# Reshaping a nanobody against a bacterial dehydratase

An arginine projects from a strand of the target, offering a binder both a charged tip to pair with and a long stem to lean on. The protein is 3-hydroxymyristoyl/3-hydroxydecanoyl-(acyl carrier protein) dehydratase from Erwiniaceae, and the binder is a 117-residue nanobody. All structures and binding effects described here come from a prediction model, not from experiments.

Target sequence: MPGLSEELSHFVVSPPQLICHEGEPDNMRCCFIFTADFSGFHGHFPGNPVLPGIVQIMLARYTAAAGKRARLIGVRRCKFLHSIKPGDTVSVDVKPGRHTGEYQAAIACNHIPCTRIVFELEHTGAWQ

Starting nanobody: DVQLVESGGGVVQPGGSLRLSCVASGYDFDFDSMGWYRQAPGKEREKVAHIDWFEYTTYADSAKGRFTISRDESKNTVYLQMNSLRPEDTAAYYCRARLWSIDLSYWGQGTLVTVSS

Co-folded model of the target and the binder:
């Protein structure tokens, strides 16, 4: 949807931040809360708004790129575990994948695992 | 209520093999990742092997080429196949499971591995 990535930034409640861990790979974390008027809910679904999977991939891309521009090359794996609804606190965590440009994302809502994605971006540069 | 139970430890001669198992209960989803750690007496706990939900694996340098981590989703089980065992592999081995998306980590109670002649 045109302009959706710009609209997305209006619902960020905690901007992309690097979370450092001893003995573990660092991850980038971004948090969102979407209100019911977010256009990403339009038509999905009447009386039962649920955040579409494509929007969730956009959240992962936004987070992996630390809010910068990055072109999505493709999605390798995606697993949807739990629906995301308006008003949920959405936490997106992204780690590097198996090679440069590959990432894994874990999305949680209200501290419940919701989605896992393995995807590839065109070069984003190193975090740090 | 998540529990991890390790098994398969024991006493083995140098050059021998052991297969460790870790059975997870109390959680319906695959974890974000699982791994094996070890702690020898008087030493700090160290990561040995790691496996992600999409089956990407990594190993400590000391384990590469000798140890293999794998999992069986249908049995909620992760394994560590340990070959060509050496006295320096003697340690308590611990299973770890993570839901790093919600900052949770679980540990097993450990299983002892002793490599001696």
């Amino acid at each position: 949807m045109p302009g959706l990535s710009e609209e997305l930034s209006h619902f960020v409640v905690s901007p992309p931040q690097l979370i450092c861990h001893e003995g573990e790979p660092d991850n980038m974390r971004c948090c969102f809360i979407f209100t019911a008027d977010f256009s990403g809910f339009h038509g999905h679904f009447p009386g039962n708004p649920v955040l579409p999977g494509i929007v969730q991939i956009m959240l992962a891309r936004y987070t992996a790129a630390a809010g910068k521009r990055a072109r999505l090359i493709g999605v390798r794996r995606c697993k949807f575990l739990h629906s995301i609804k308006p008003g949920d606190t959405v936490s997106v965590d992204v780690k590097p994948g198996r090679h440069t440009g590959e990432y894994q994302a874990a999305i949680a809502c209200n501290h419940i695992p919701c989605t896992r994605i393995v995807f590839e971006l065109e070069h984003t540069g190193a975090w740090q | 209520d998540v529990q991890l139970v390790e098994s398969g430890g024991g006493v083995v001669q140098p050059g021998g093999s052991l297969r460790l198992s870790c059975v997870a209960s109390g959680y319906d989803f695959d974890f974000d990742s699982m791994g094996w750690y070890r702690q020898a007496p008087g030493k700090e706990r160290e990561k040995v092997a790691h496996i992600d939900w999409f089956e990407y694996t990594t190993y400590a340098d000391s384990a590469k080429g000798r140890f293999t981590i794998s999992r069986d989703e249908s049995k909620n089980t992760v394994y560590l196949q340990m070959n060509s065992l050496r006295p320096e592999d003697t340690a308590a081995y611990y299973c770890r499971a993570r839901l790093w998306s919600i900052d949770l980590s679980y540990w097993g109670q450990g299983t002892l591995v002793t490599v001696s002649s």

Numbering runs sequentially along each chain, without an antibody scheme. That arginine is target Arg116, initially met by Asp30 and Asp32 in the binder's CDR1 loop and Trp53 in CDR2. In CDR3, Trp100 lies across target Asp93, Lys95, Gln104 and Ala106. Each mutant is compared with the parent, meaning the best design so far.

1. Problem: What does Phe31Leu + Asp52Phe + Phe54Val + Tyr56Asn do? Solution: It is predicted to be strongly deleterious. In the parent, binder Asp52 hydrogen-bonds to target Gln104, while Phe54 and Tyr56 rest against target Arg98. Removing that bonding group and both rings may undermine CDR2, but no reliable pose emerges to confirm this.

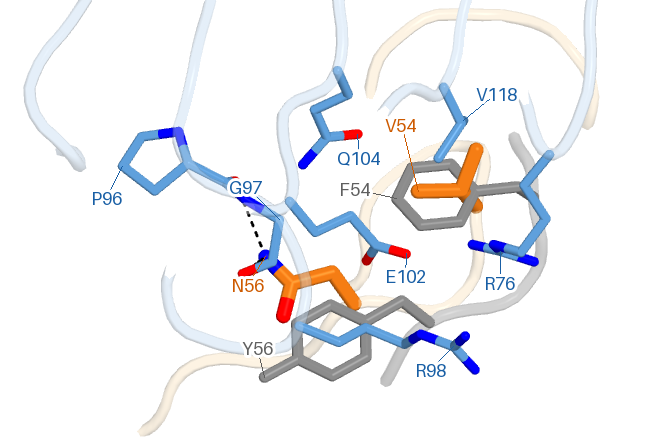
Phe54Val and Tyr56Asn near target Arg98 and Gln104, with old side chains gray, new ones orange and target residues blue. These views use one predicted model apiece and draw its polar contacts as dashes; the description keeps to bonds found in a majority of the models.

2. Problem: How does Phe29Tyr + Phe31Leu fare? Solution: It underperforms in silico. Binder residue 29 moves from target Leu81 to Ile112 and Pro113, and Leu31 gains a backbone hydrogen bond to target Arg116. However, framework residues Tyr37 and Lys47 lose their bonds to target Glu24, which may outweigh the gains.

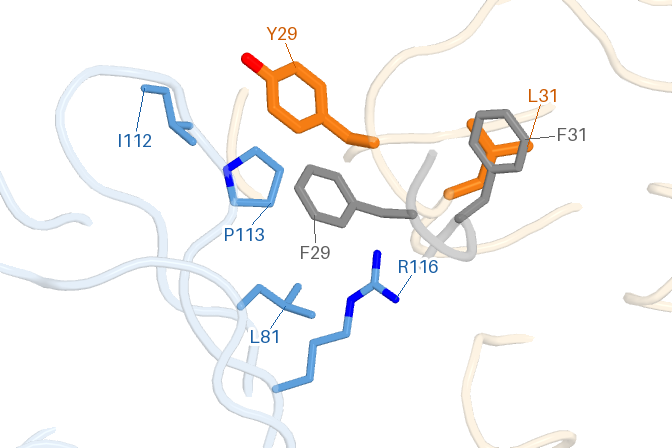
Phe29Tyr and Phe31Leu beside target Leu81, Ile112, Pro113 and Arg116.

3. Problem: What follows from Trp100Asp + Ile102His? Solution: The mutant is predicted to bind far more weakly. It has no dependable pose. Aspartate probably cannot replace tryptophan's broad surface and may repel target Asp93, while histidine alters the packing against target His111 and Pro113.

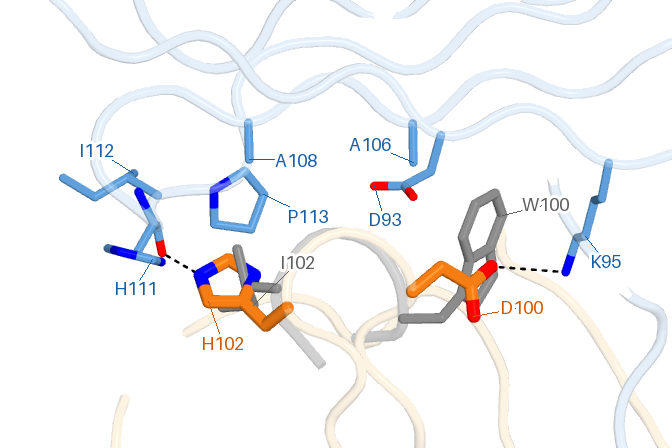
Trp100Asp and Ile102His near target Asp93, Lys95 and His111.

4. Problem: How does Phe31Met + Phe54Leu + Tyr56Phe compare? Solution: It underperforms badly in silico. Binder Phe54 normally covers target Arg98, Gln104 and Val118. The swaps are chemically modest, and without a trustworthy pose the contacts cannot explain so large a drop.

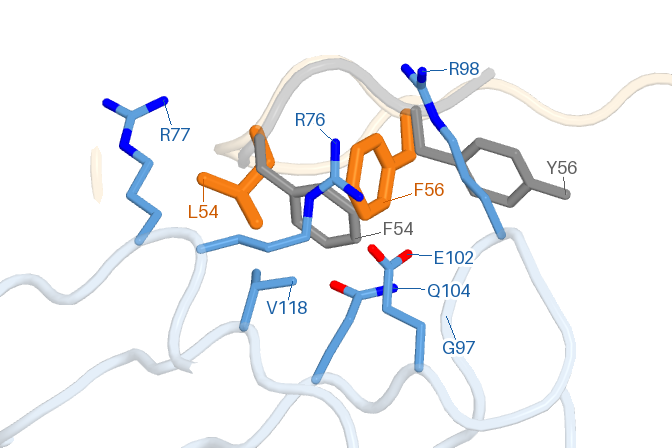
Phe54Leu and Tyr56Phe with target Arg98, Gln104 and Val118.

5. Problem: What about Tyr27Phe + Asp30Gln + Ile102Gly? Solution: Much weaker binding is predicted. Glutamine lacks the charge that pairs binder Asp30 with target Lys79, and glycine leaves no side chain for target His111 and Pro113. Either could matter, though the model cannot place this mutant reliably.

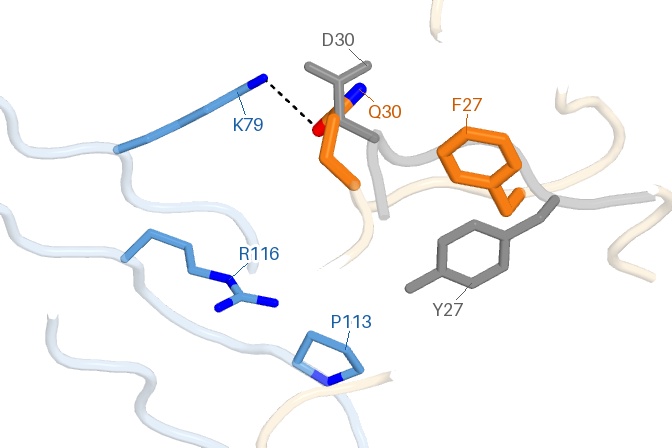
Asp30Gln and Tyr27Phe near target Lys79, Pro113 and Arg116.

6. Problem: Where does Phe31Tyr + Tyr56Lys + Leu99Ser + Ile102Leu lead? Solution: The set is predicted to be highly deleterious. No convincing complex forms. In the parent, Phe31 and Leu99 only graze the target, so they might instead support the binder's loops, but the four effects cannot be separated.

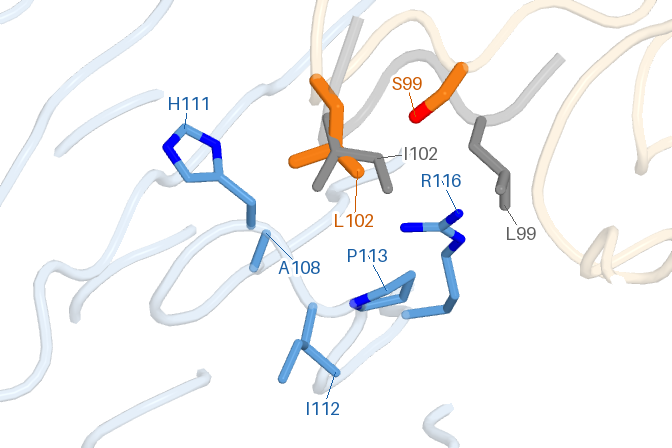
Ile102Leu and Leu99Ser beside target His111, Pro113 and Arg116.

7. Problem: What is the effect of Phe54Leu + Ser101Arg? Solution: This pair is predicted to bind more weakly. The binder loses a ring beside target Arg98, and a bulky arginine replaces the small serine touching target Ala106. Crowding is plausible, although the pose is uncertain.

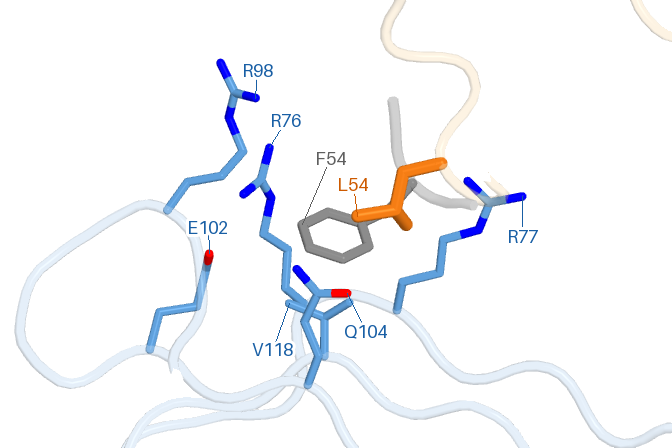
Phe54Leu among target Arg76, Arg77, Arg98 and Val118.

8. Problem: How does Asp28Thr + Phe54Asp perform? Solution: It outperforms in silico and becomes the parent. Binder Asp54 forms salt bridges with target Arg76 and Arg98, makes a backbone hydrogen bond to Arg77 and still touches Val118. An acid plausibly suits this arginine cluster better than a ring does. Binder residue 28 has no lasting contact before or after, though its contribution cannot be excluded.

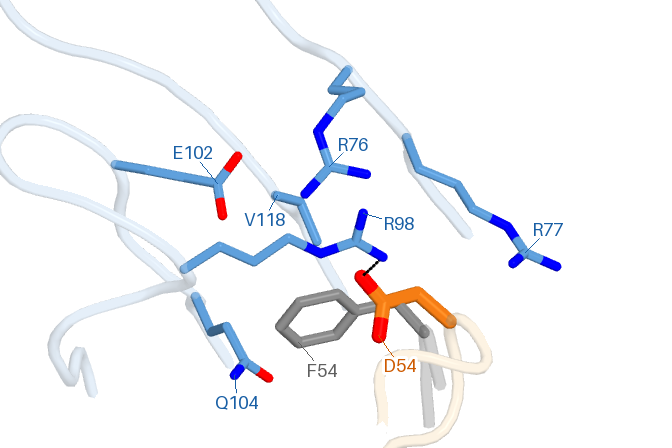
Phe54Asp among target Arg76, Arg77, Arg98 and Val118.

9. Problem: What happens with Phe31Leu + Tyr56Ile? Solution: The swaps are predicted to be deleterious. Binder Leu31 gains a backbone hydrogen bond to target Arg116, and Ile56 touches target Gly97 as well as Arg98. Yet the pose shifts, and binder Trp53, Asp54 and Trp100 lose contact with target Ile117, Val118 and Asp93, respectively. New contacts elsewhere apparently do not compensate.

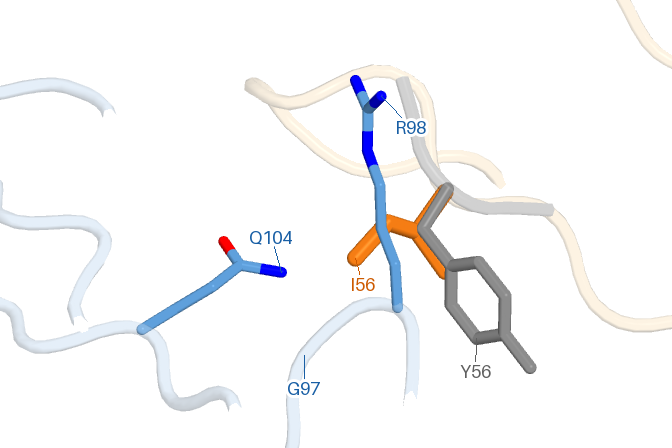
Tyr56Ile near target Gly97 and Arg98, with the old binder overlaid on the new pose.

10. Problem: What comes of Phe31Met + Asp52Ser + Trp100Thr + Ser101Asp? Solution: In silico, it greatly underperforms. Threonine offers much less surface than binder Trp100, and the new acid could sit uncomfortably near target Asp93. With no settled pose, both explanations remain tentative.

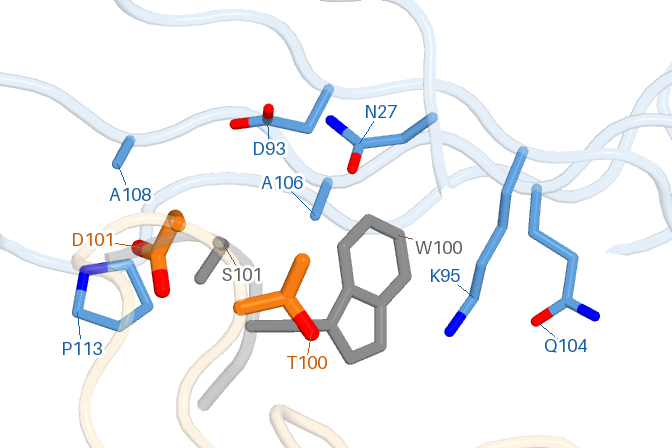
Trp100Thr and Ser101Asp near target Asp93, Lys95 and Ala106.

11. Problem: How does Asp52Trp + Asp54Thr + Tyr56Phe + Leu99Gly measure up? Solution: Predicted binding is far weaker. The model finds no credible placement. The swaps remove the acids that engage target Gln104, Arg76 and Arg98, and glycine may also loosen CDR3.

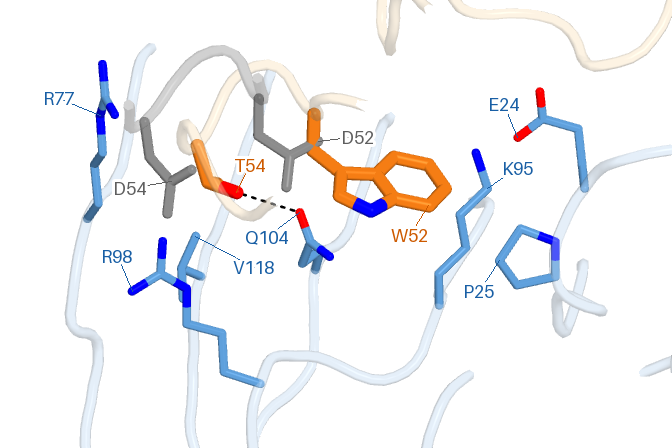
Asp54Thr and Asp52Trp beside target Arg77, Arg98 and Gln104.

12. Problem: What does Phe29Tyr + Arg98Gly + Ser101Ala bring? Solution: The trio is predicted to be beneficial and is carried forward. Binder Tyr29 settles against target Ile112 and Pro113, whereas the parent's Phe29 has no stable partner. Binder Ala101 trades target Ala106 for Asp93 and a backbone hydrogen bond to Arg29. Removing the binder's Arg98 sacrifices a salt bridge with target Glu24 but may relieve repulsion from Lys95. Salt bridges to target Arg116 and Arg29 also disappear, and no single swap can claim the gain.

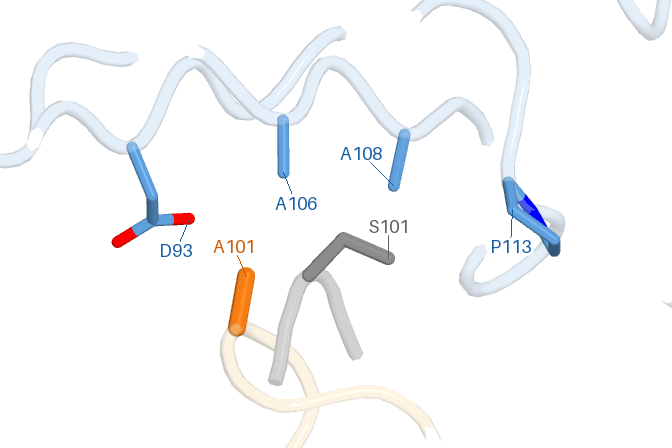
Ser101Ala with target Asp93, Ala106 and Ala108.

13. Problem: What results from Tyr56Arg + Ile102Leu? Solution: The pair is predicted to be neutral, so the parent stays. Binder Leu102 keeps contact with target His111 and adds Ala108, while Arg56 only brushes target Gly97 and Arg98, losing tyrosine's firmer packing. A small gain and loss may cancel.

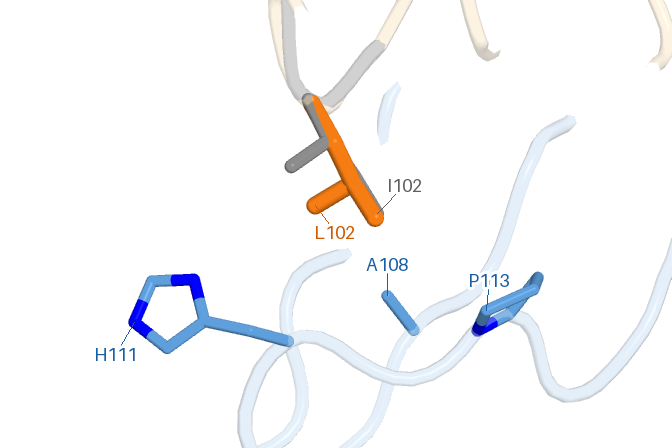
Ile102Leu beside target Ala108, His111 and Pro113.

14. Problem: How does Tyr29Ile + Ala101Leu turn out? Solution: It is predicted to bind much more weakly. The ring against target Ile112 and Pro113 is gone, and leucine may be too large beside target Asp93. The pose is too uncertain to tell which matters.

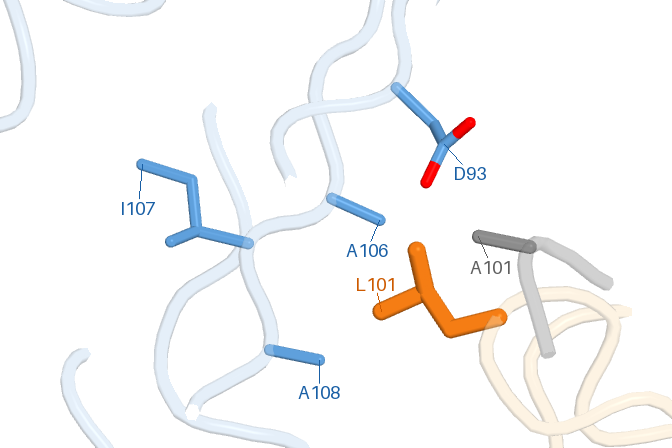
Ala101Leu near target Asp93, Ala106 and Ala108.

15. Problem: What does Asp30Ser + Asp54Ser + Tyr56Arg + Ile102Leu do? Solution: It outperforms the parent in silico, and all four swaps are kept. Binder Ser30 gives up the salt bridge to target Lys79 but adds a hydrogen bond to Arg116. Binder Ser54 exchanges its salt bridges for hydrogen bonds with target Arg76 and Gln104, and removes a negative charge near Glu102. Binder Arg56 lies against target Gly97 and Arg98, and Leu102 against target Ala108 and His111. Because those two swaps are neutral as a pair, the serines probably make the difference, alone or in concert with them.

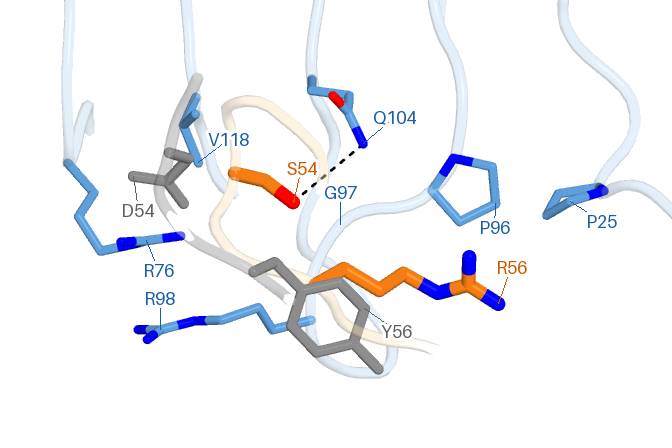
Asp54Ser and Tyr56Arg among target Arg76, Gly97, Arg98 and Gln104.

Mutant 15 is the best design overall and is predicted to bind far more tightly than the start. It carries Asp28Thr + Phe29Tyr + Asp30Ser + Phe54Ser + Tyr56Arg + Arg98Gly + Ser101Ala + Ile102Leu.

Final nanobody: DVQLVESGGGVVQPGGSLRLSCVASGYTYSFDSMGWYRQAPGKEREKVAHIDWSERTTYADSAKGRFTISRDESKNTVYLQMNSLRPEDTAAYYCRAGLWALDLSYWGQGTLVTVSS

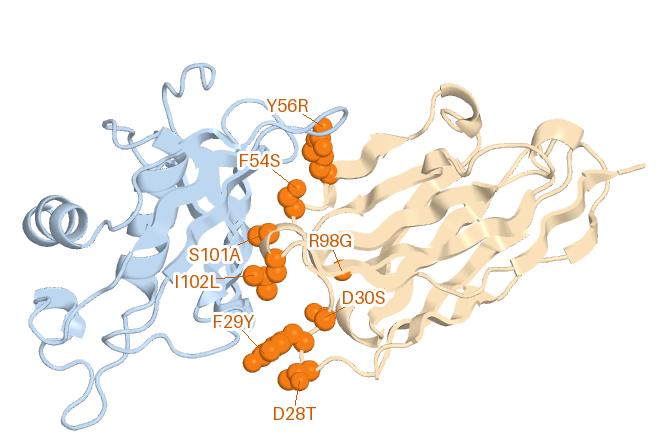
The final complex, with the target pale blue, the binder pale orange and side chains that differ from the start as orange spheres.

So what does this target want? The predictions favor two broad aromatic anchors: binder Trp53 across target Arg77 to Lys79 and Arg116 to Val118, and binder Trp100 over target Asp93 to Lys95 and Ala106. Beside them, the favored binder has tyrosine at 29 for target Leu81, His82, Ile112 and Pro113, and leucine or isoleucine at 102 for target His111.

Near the target's arginines, the predictions favor small hydrogen-bonding side chains at binder positions 30 and 54, with Asp52 retained for target Gln104. Binder Lys47, Glu55 and Glu73 supply charge pairing, but more salt bridges do not necessarily mean tighter predicted binding.

The predictions argue against bulk at binder position 101 and against replacing Trp100, Asp52, Leu99 or Phe31. Each of these warnings comes from combined swaps, so none is established for one position alone.